The starting design was an 84-residue helical minibinder set against a CheY-like response regulator receiver domain from an unclassified Polaromonas.

Target: MSTPTMLVVEDNTDHLELTLTTLQQNGVPHDIVIARDGREALDYLFCEGVYKDRNANSQPELVLLDLGLPKLSGLEVMRRMREDPRTFFVPVVMLTLVSEQSEAVRAFKGGLNSYVSKPLDYRDFEEKLQQVREYWRTSNFAPLTII

Starting design: ETEEELILELENLNLEELEEKFKELAKELRKLYEEFADEGEEKFKKKPGDDNFGVLPPPPEIHVVRRKLKVVFRRIQKFKEEEQ

Predicted structure:
């Protein structure tokens, strides 16, 4: 069994560094793949471009997806994921700014699994991101018996 | 249904039956996403502009169906690899 992979899609260097620092606290055993825009995220997910030799059966266990990406928006990335059986079931947590609430509502209708609002206070952002990590950690490692 | 019980069930299905199972589970997951989206939209309307929104966790049923879809998808891909 390979180490679980988390795909982090974020173009802002400062936000990315904060996200990585938060996710890697307490020795979380995940491989983290970074995409800096929506095109790069789709290339990874669909095994295109520089990722053309990737195994499509090795999907990330979670995608952290910034809404405001260059080139392709986070909404478009999620739409493409939900249209294709290779990515249809991959959970997506959207990272949003408060000013992007109408886009967040559309993301929910498109199959969003959860969201984290990006506040101006980075400590609050870290706390919310830790809650996302913990929730998905416990849900992905739940007992084999599923109701 | 446990994951092990699902795997045993799937061992006897051909590719066409597996694809039908995937469509059934995909339809169920889409329905669950729509129900969850209605809840999420309601929360956004009640707290517009509140940058202290917490995480809105999905209901556990979404995880159950998602895991089933993953198992079925892997089995389908194994069939396609064996055809090559």
């Amino acid at each position: 069994m390979s180490t679980p992979t988390m795909l982090v899609v974020e173009d802002n260097t400062d936000h990315l560094e904060l996200t990585l620092t938060t996710l890697q606290q307490n020795g979380v055993p995940h491989d983290i793949v970074i995409a800096r825009d929506g095109r790069e995220a789709l290339d990874y997910l669909f095994c295109e471009g520089v990722y053309k030799d990737r195994n499509a059966n090795s999907q990330p266990e979670l995608v952290l997806l910034d809404l405001g990406l260059p080139k392709l928006s986070g909404l478009e990335v999620m739409r493409r994921m939900r249209e294709d059986p290779r990515t249809f079931f991959v959970p997506v947590v959207m990272l949003t700014l408060v000013s992007e609430q109408s886009e967040a509502v559309r993301a929910f209708k498109g199959g969003l699994n959860s969201y984290v609002s990006k506040p101006l206070d980075y400590r609050d952002f870290e706390e919310k991101l830790q809650q996302v990590r913990e929730y998905w950690r416990t849900s992905n490692f739940a007992p084999l018996t599923i109701i | 249904e446990t994951e092990e019980e699902l795997i045993l069930e799937l061992e006897n299905l051909n590719l066409e039956e597996l694809e039908e199972k995937f469509k059934e589970l995909a339809k169920e997951l889409r329905k669950l996403y729509e129900e969850f989206a209605d809840e999420g939209e309601e929360k956004f309307k009640k707290k517009p502009g509140d940058d202290n929104f917490g995480v809105l966790p999905p209901p556990p049923e979404i995880h159950v169906v998602r895991r089933k879809l993953k198992v079925v998808f892997r089995r389908i891909q194994k069939f396609k690899e064996e055809e090559q």

Binder helix 2 ran across target F88 and the V105–G111 stretch, while helix 4 lay against target F89 and Y135–N140. Between them, a short helix and a loop followed the target strand around Y115. All structures and changes in binding were predicted computationally, and none was checked by measurement. Mutations refer to the binder, and each trial was compared with the template, the best design up to that point.

Trial 1, N52D/F53L, left predicted binding unchanged. Neither asparagine nor aspartate at 52 had a lasting contact with the target. L53 still rested on target Y115 but lacked the backbone hydrogen bond that F53 had made to target K128. An aromatic ring seemed dispensable here, and the starting design remained the template.

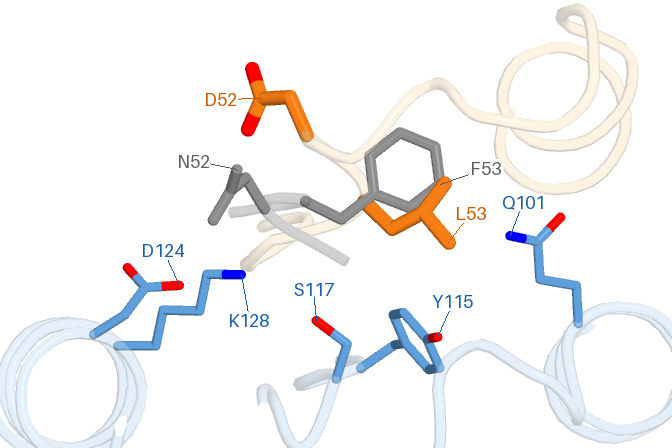
N52D/F53L near target Y115, D124 and K128, with old side chains in gray, new ones in orange and target residues in blue. In every panel, a dashed line is a polar contact in that particular model; the description keeps to bonds found in a majority of the models.

In trial 2, E1M/R66Y ranked about level with the template and was not kept. The N-terminal residue lost a faint contact with target I146. R66 had lain against target F89 and P91 and hydrogen-bonded to N140, whereas Y66 met target N140 through P143. The binder sat in a different pose, so the tie did not show that tyrosine could do the arginine's job.

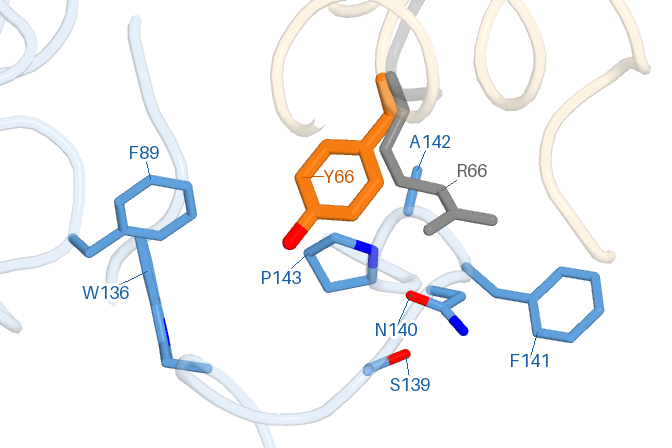
R66Y with target F89 and S139–P143, the old binder laid onto the new pose.

Trial 3, E41H, was predicted to impair binding. Histidine kept the contact with target V105 but, lacking a negative charge, gave up the salt bridge to target K109. Binder D38 took over that lysine, yet binder F44 lost target A104 and F108, and binder F53 lost target Y115. The replacement bridge apparently did not make up for the looser packing.

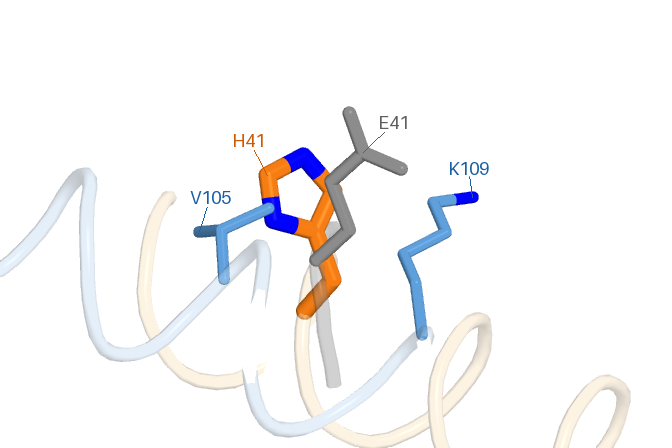
E41H beside target V105 and K109.

E1D/A37V, in trial 4, ranked worse. D1 had no persistent target contact, and V37 met the same target residues as alanine had, F108 and K109. The contacts offered no clear explanation. A branched valine may have crowded this part of helix 2, but it was not tested alone.

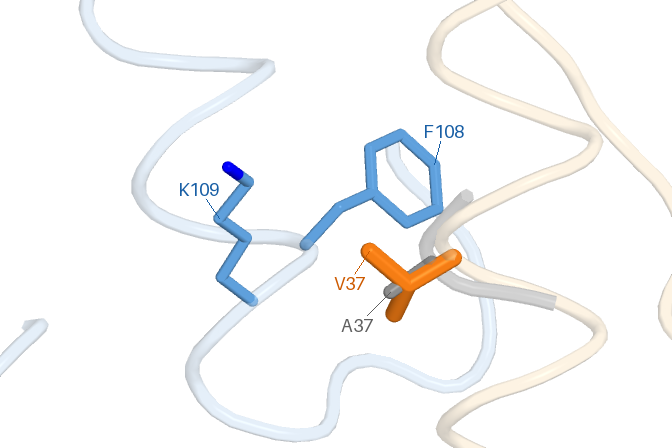
A37V beside target F108 and K109.

Trial 5 introduced Y33K/K70H, which was predicted to be very harmful. Y33 had covered target G111, while K70 had leaned on target F89 and formed a salt bridge with target E61. The variant could not be placed reliably on the target. Trading a ring for a flexible cation at 33, or shortening and largely neutralizing 70, could each have been responsible.

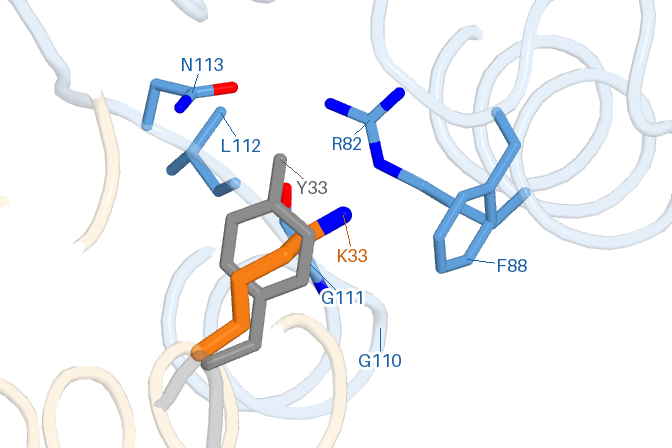
Y33K near target R82, F88 and G111, the variant laid onto the earlier design's pose.

Trial 6, H63N, was predicted to be harmless. Asparagine kept the hydrogen bond to target Y135 and added one to target S139, but lost the histidine ring's packing against both and against W136. Binder V55 gained a backbone hydrogen bond with target Y115, while binder F44 lost target A104, F108 and Y115. Gains and losses may have cancelled, and the template stayed.

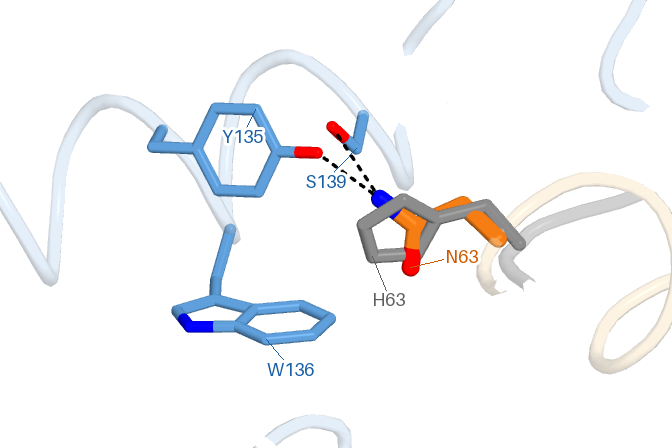
H63N with target Y135, W136 and S139.

With L29V/G54A in trial 7, predicted binding was reduced. L29 had pressed against target F88, and G54 had just grazed target Y115. No dependable pose emerged to show the new contacts. Valine may have been too short to reach F88, or a methyl group may have been awkward beside the target strand.

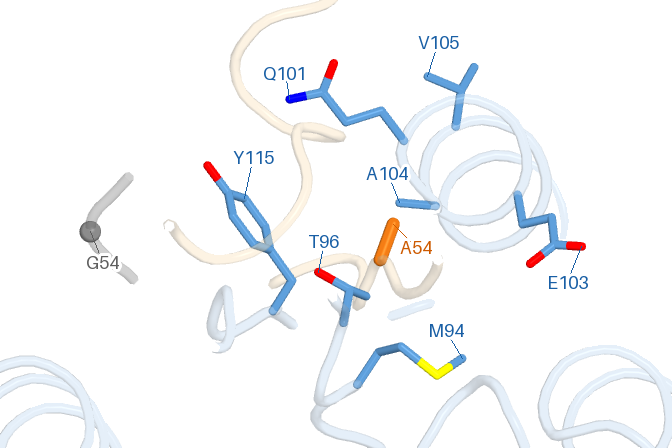
G54A near target Q101, V105 and Y115, the variant laid onto the earlier design's pose.

Trial 8, Y33W/A37G, ranked far better. Tyrosine had touched only target G111, but tryptophan also reached target R82 and F88. Glycine at 37 left only light contact with target F108 and K109. Binder D38 formed a salt bridge to target K109, and binder F44 exchanged target A104 and F108 for S102. Binder F36 lost target N113, and binder D51 came close to the like-charged target D124. Plausibly the broad indole covered more surface while glycine let the helix settle closer, although their shares could not be separated. This variant became the template.

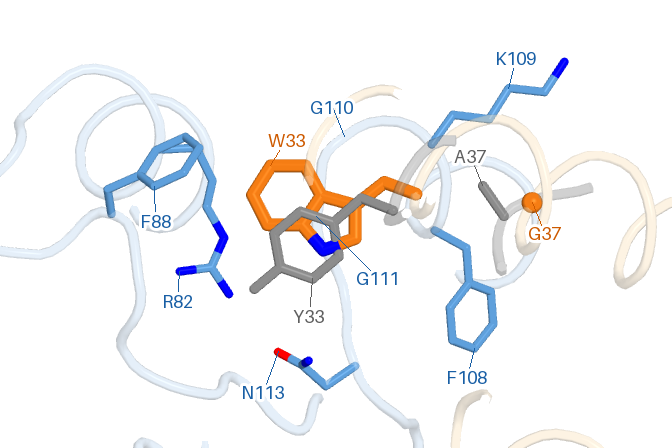
Y33W/A37G with target R82, F88, F108, K109 and G111.

Q77M, in trial 9, made no difference to predicted binding and was dropped. Methionine lay against target N57 just as glutamine had, suggesting that this contact did not need an amide.

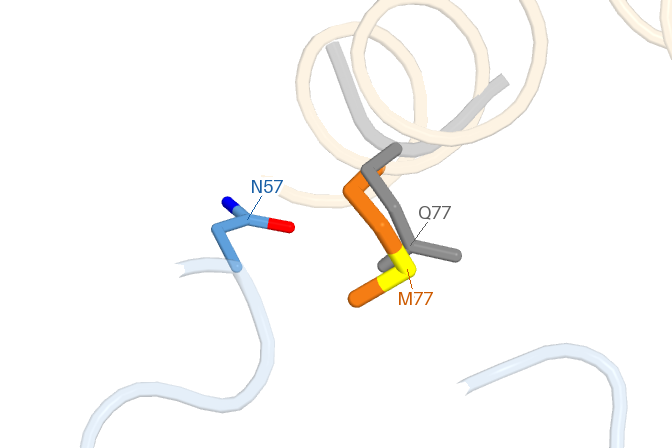
Q77M beside target N57.

In trial 10, R66F/Q77N was predicted to bind far worse, and the model found no convincing pose. R66 had combined packing against target F89 and P91 with a hydrogen bond to N140, which a phenylalanine side chain cannot make. Its loss was a reasonable suspect, given that tyrosine had accompanied a change of pose. However, the shorter N77 might also have fallen out of reach of target N57.

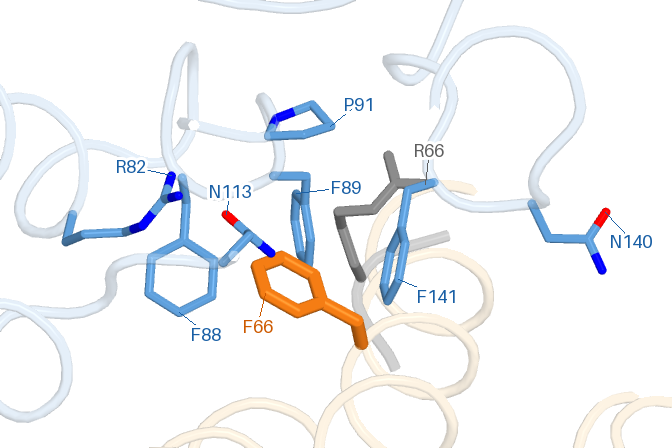
R66F near target F89, P91 and N140.

Trial 11, F53I, was predicted to improve binding, and it was carried into the template. Phenylalanine had rested against target V105, F108 and Y115, which isoleucine only brushed. Binder E41 gained contact with target R106, while binder D51 lost a salt bridge to target K128. The contacts did not readily explain the gain. Perhaps a compact, β-branched residue suited the local backbone, since leucine had brought no benefit in trial 1, albeit with a second mutation and an earlier template.

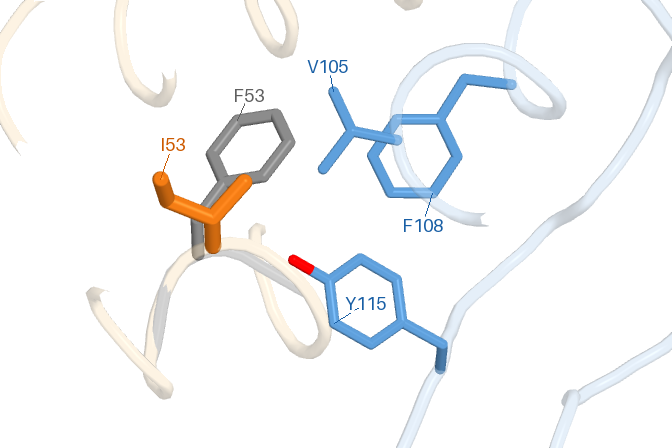
F53I with target V105, F108 and Y115.

Trial 12 combined P57F/H63N and ranked worse. F57 extended the proline's contact with target Y135 to Q131 and V132. N63 stayed against target W136 and added a hydrogen bond to Y135. Binder residues 54–56 gained contacts with target S117, V116 and F108, but binder E41 lost target R106 and binder D51 lost its hydrogen bond to target Q101. As H63N alone had been neutral earlier, the cost may have come from the combination or from the changed template.

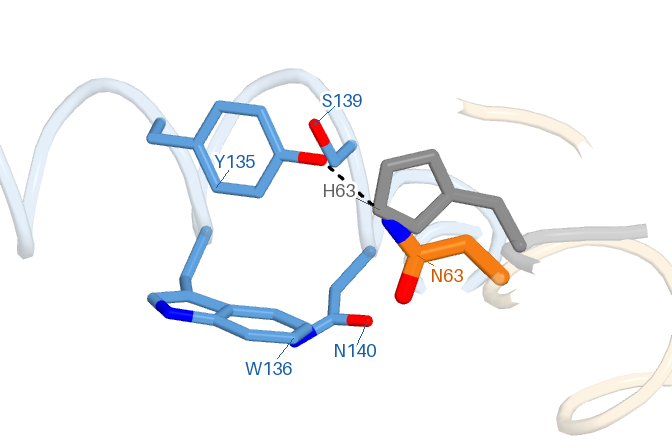
H63N near target Y135, W136, S139 and N140.

Trial 13 put Q77M on the current template, and predicted binding was unchanged. Both side chains touched target N57. Binder E61 reached target I146 and binder R66 hydrogen-bonded to the backbone of target S139, with no net benefit, so glutamine stayed.

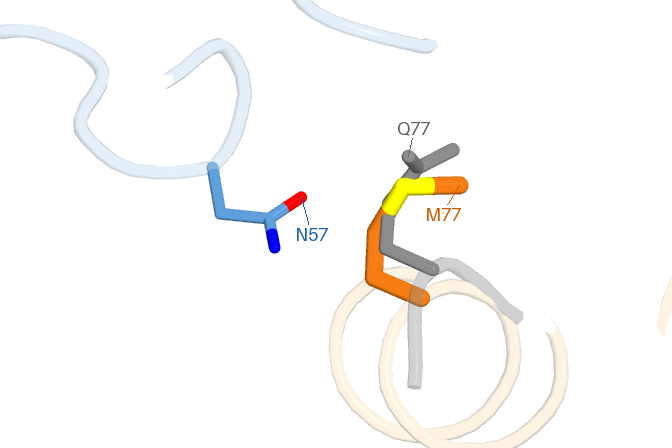
Q77M next to target N57.

L13F, in trial 14, was predicted to be harmless and was not retained. Neither residue at this loop position made steady contact with the target, so the ring probably had nothing to engage. Binder K68 lost its contact with target L144 at no evident cost.

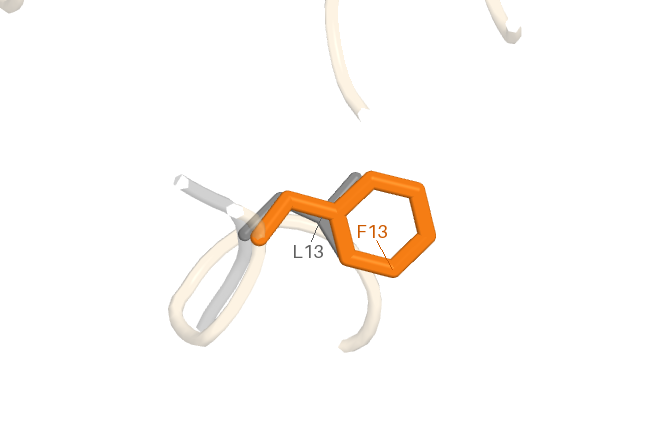
L13F, with no target residue close enough to be drawn.

In trial 15, G40M/P57F ranked about the same, leaving the template in place. G40 had skimmed target V105 and F108, whereas methionine settled against F108. F57 again added target Q131 and V132 to Y135. Binder L56 and R67 gained hydrogen bonds to target S114 and S139, respectively. Against this, binder G54 lost its backbone bond to target Y115 and binder E41 lost target R106. The extra hydrophobic contact appeared to be offset by these shifts.

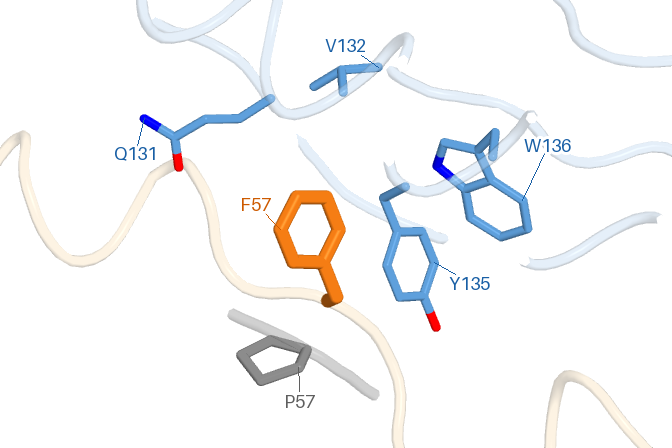
P57F with target Q131, V132, Y135 and W136.

Trial 16, G54D/K70R, was predicted to impair binding. Aspartate replaced the glycine's backbone hydrogen bond to target Y115 with packing against V116, hydrogen bonds to S117 and a salt bridge to K128. R70 leaned on target F89 as lysine had. Binder E34 gained a salt bridge to target K109, but binder E41, F44 and D51 lost target R106, S102 and Q101, respectively. A side chain at 54 may have displaced this segment, which would also fit trial 7, though neither trial isolated that position.

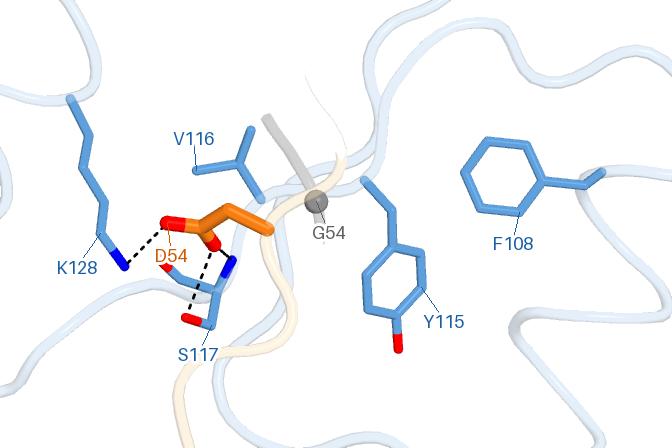
G54D near target Y115, V116, S117 and K128.

The best design overall was Y33W/A37G/F53I, from trial 11. It ranked far better than the start, and its interface was predicted with confidence.

Final design: ETEEELILELENLNLEELEEKFKELAKELRKLWEEFGDEGEEKFKKKPGDDNIGVLPPPPEIHVVRRKLKVVFRRIQKFKEEEQ

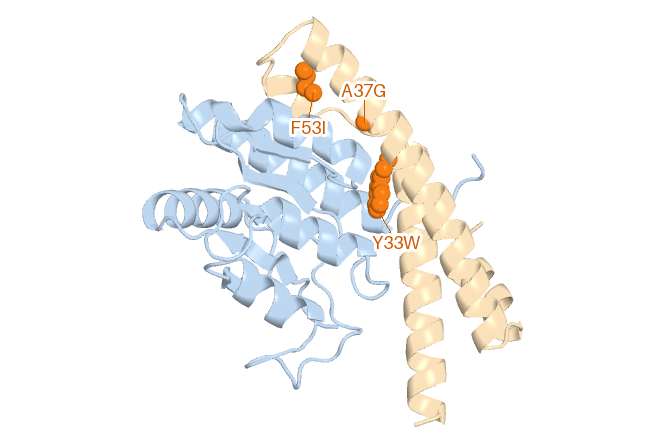
The final complex, with the target in pale blue, the binder in pale orange and side chains that differ from the start as orange spheres.

The predictions favored a binder that enclosed target F88 and F89 with nonpolar surface, supplied by binder F22, A26, L29, L69 and F73. They favored a broad aromatic at binder 33, spanning target R82, F88 and G111, together with glycine at 37. Along the target's V105–K109 helix, the preferred design had an acid at 38 to pair with K109 and kept glutamate at 41. Near target Y115, it had a compact isoleucine at 53 and a glycine at 54 that hydrogen-bonded to the strand backbone. Arginine at 66 offered both packing and hydrogen bonding between target F89 and S139, while binder P57, P58 and H63 covered target Y135 and W136.

The clearest change to avoid was histidine at 41. Lysine at 33, valine at 29 or 37, a side chain at 54, phenylalanine at 66, replacements for K70 and asparagine at 77 were also suspect, but only from paired mutations. Added contacts alone were a poor guide, since several variants gained them locally, lost others elsewhere and were predicted to bind no better.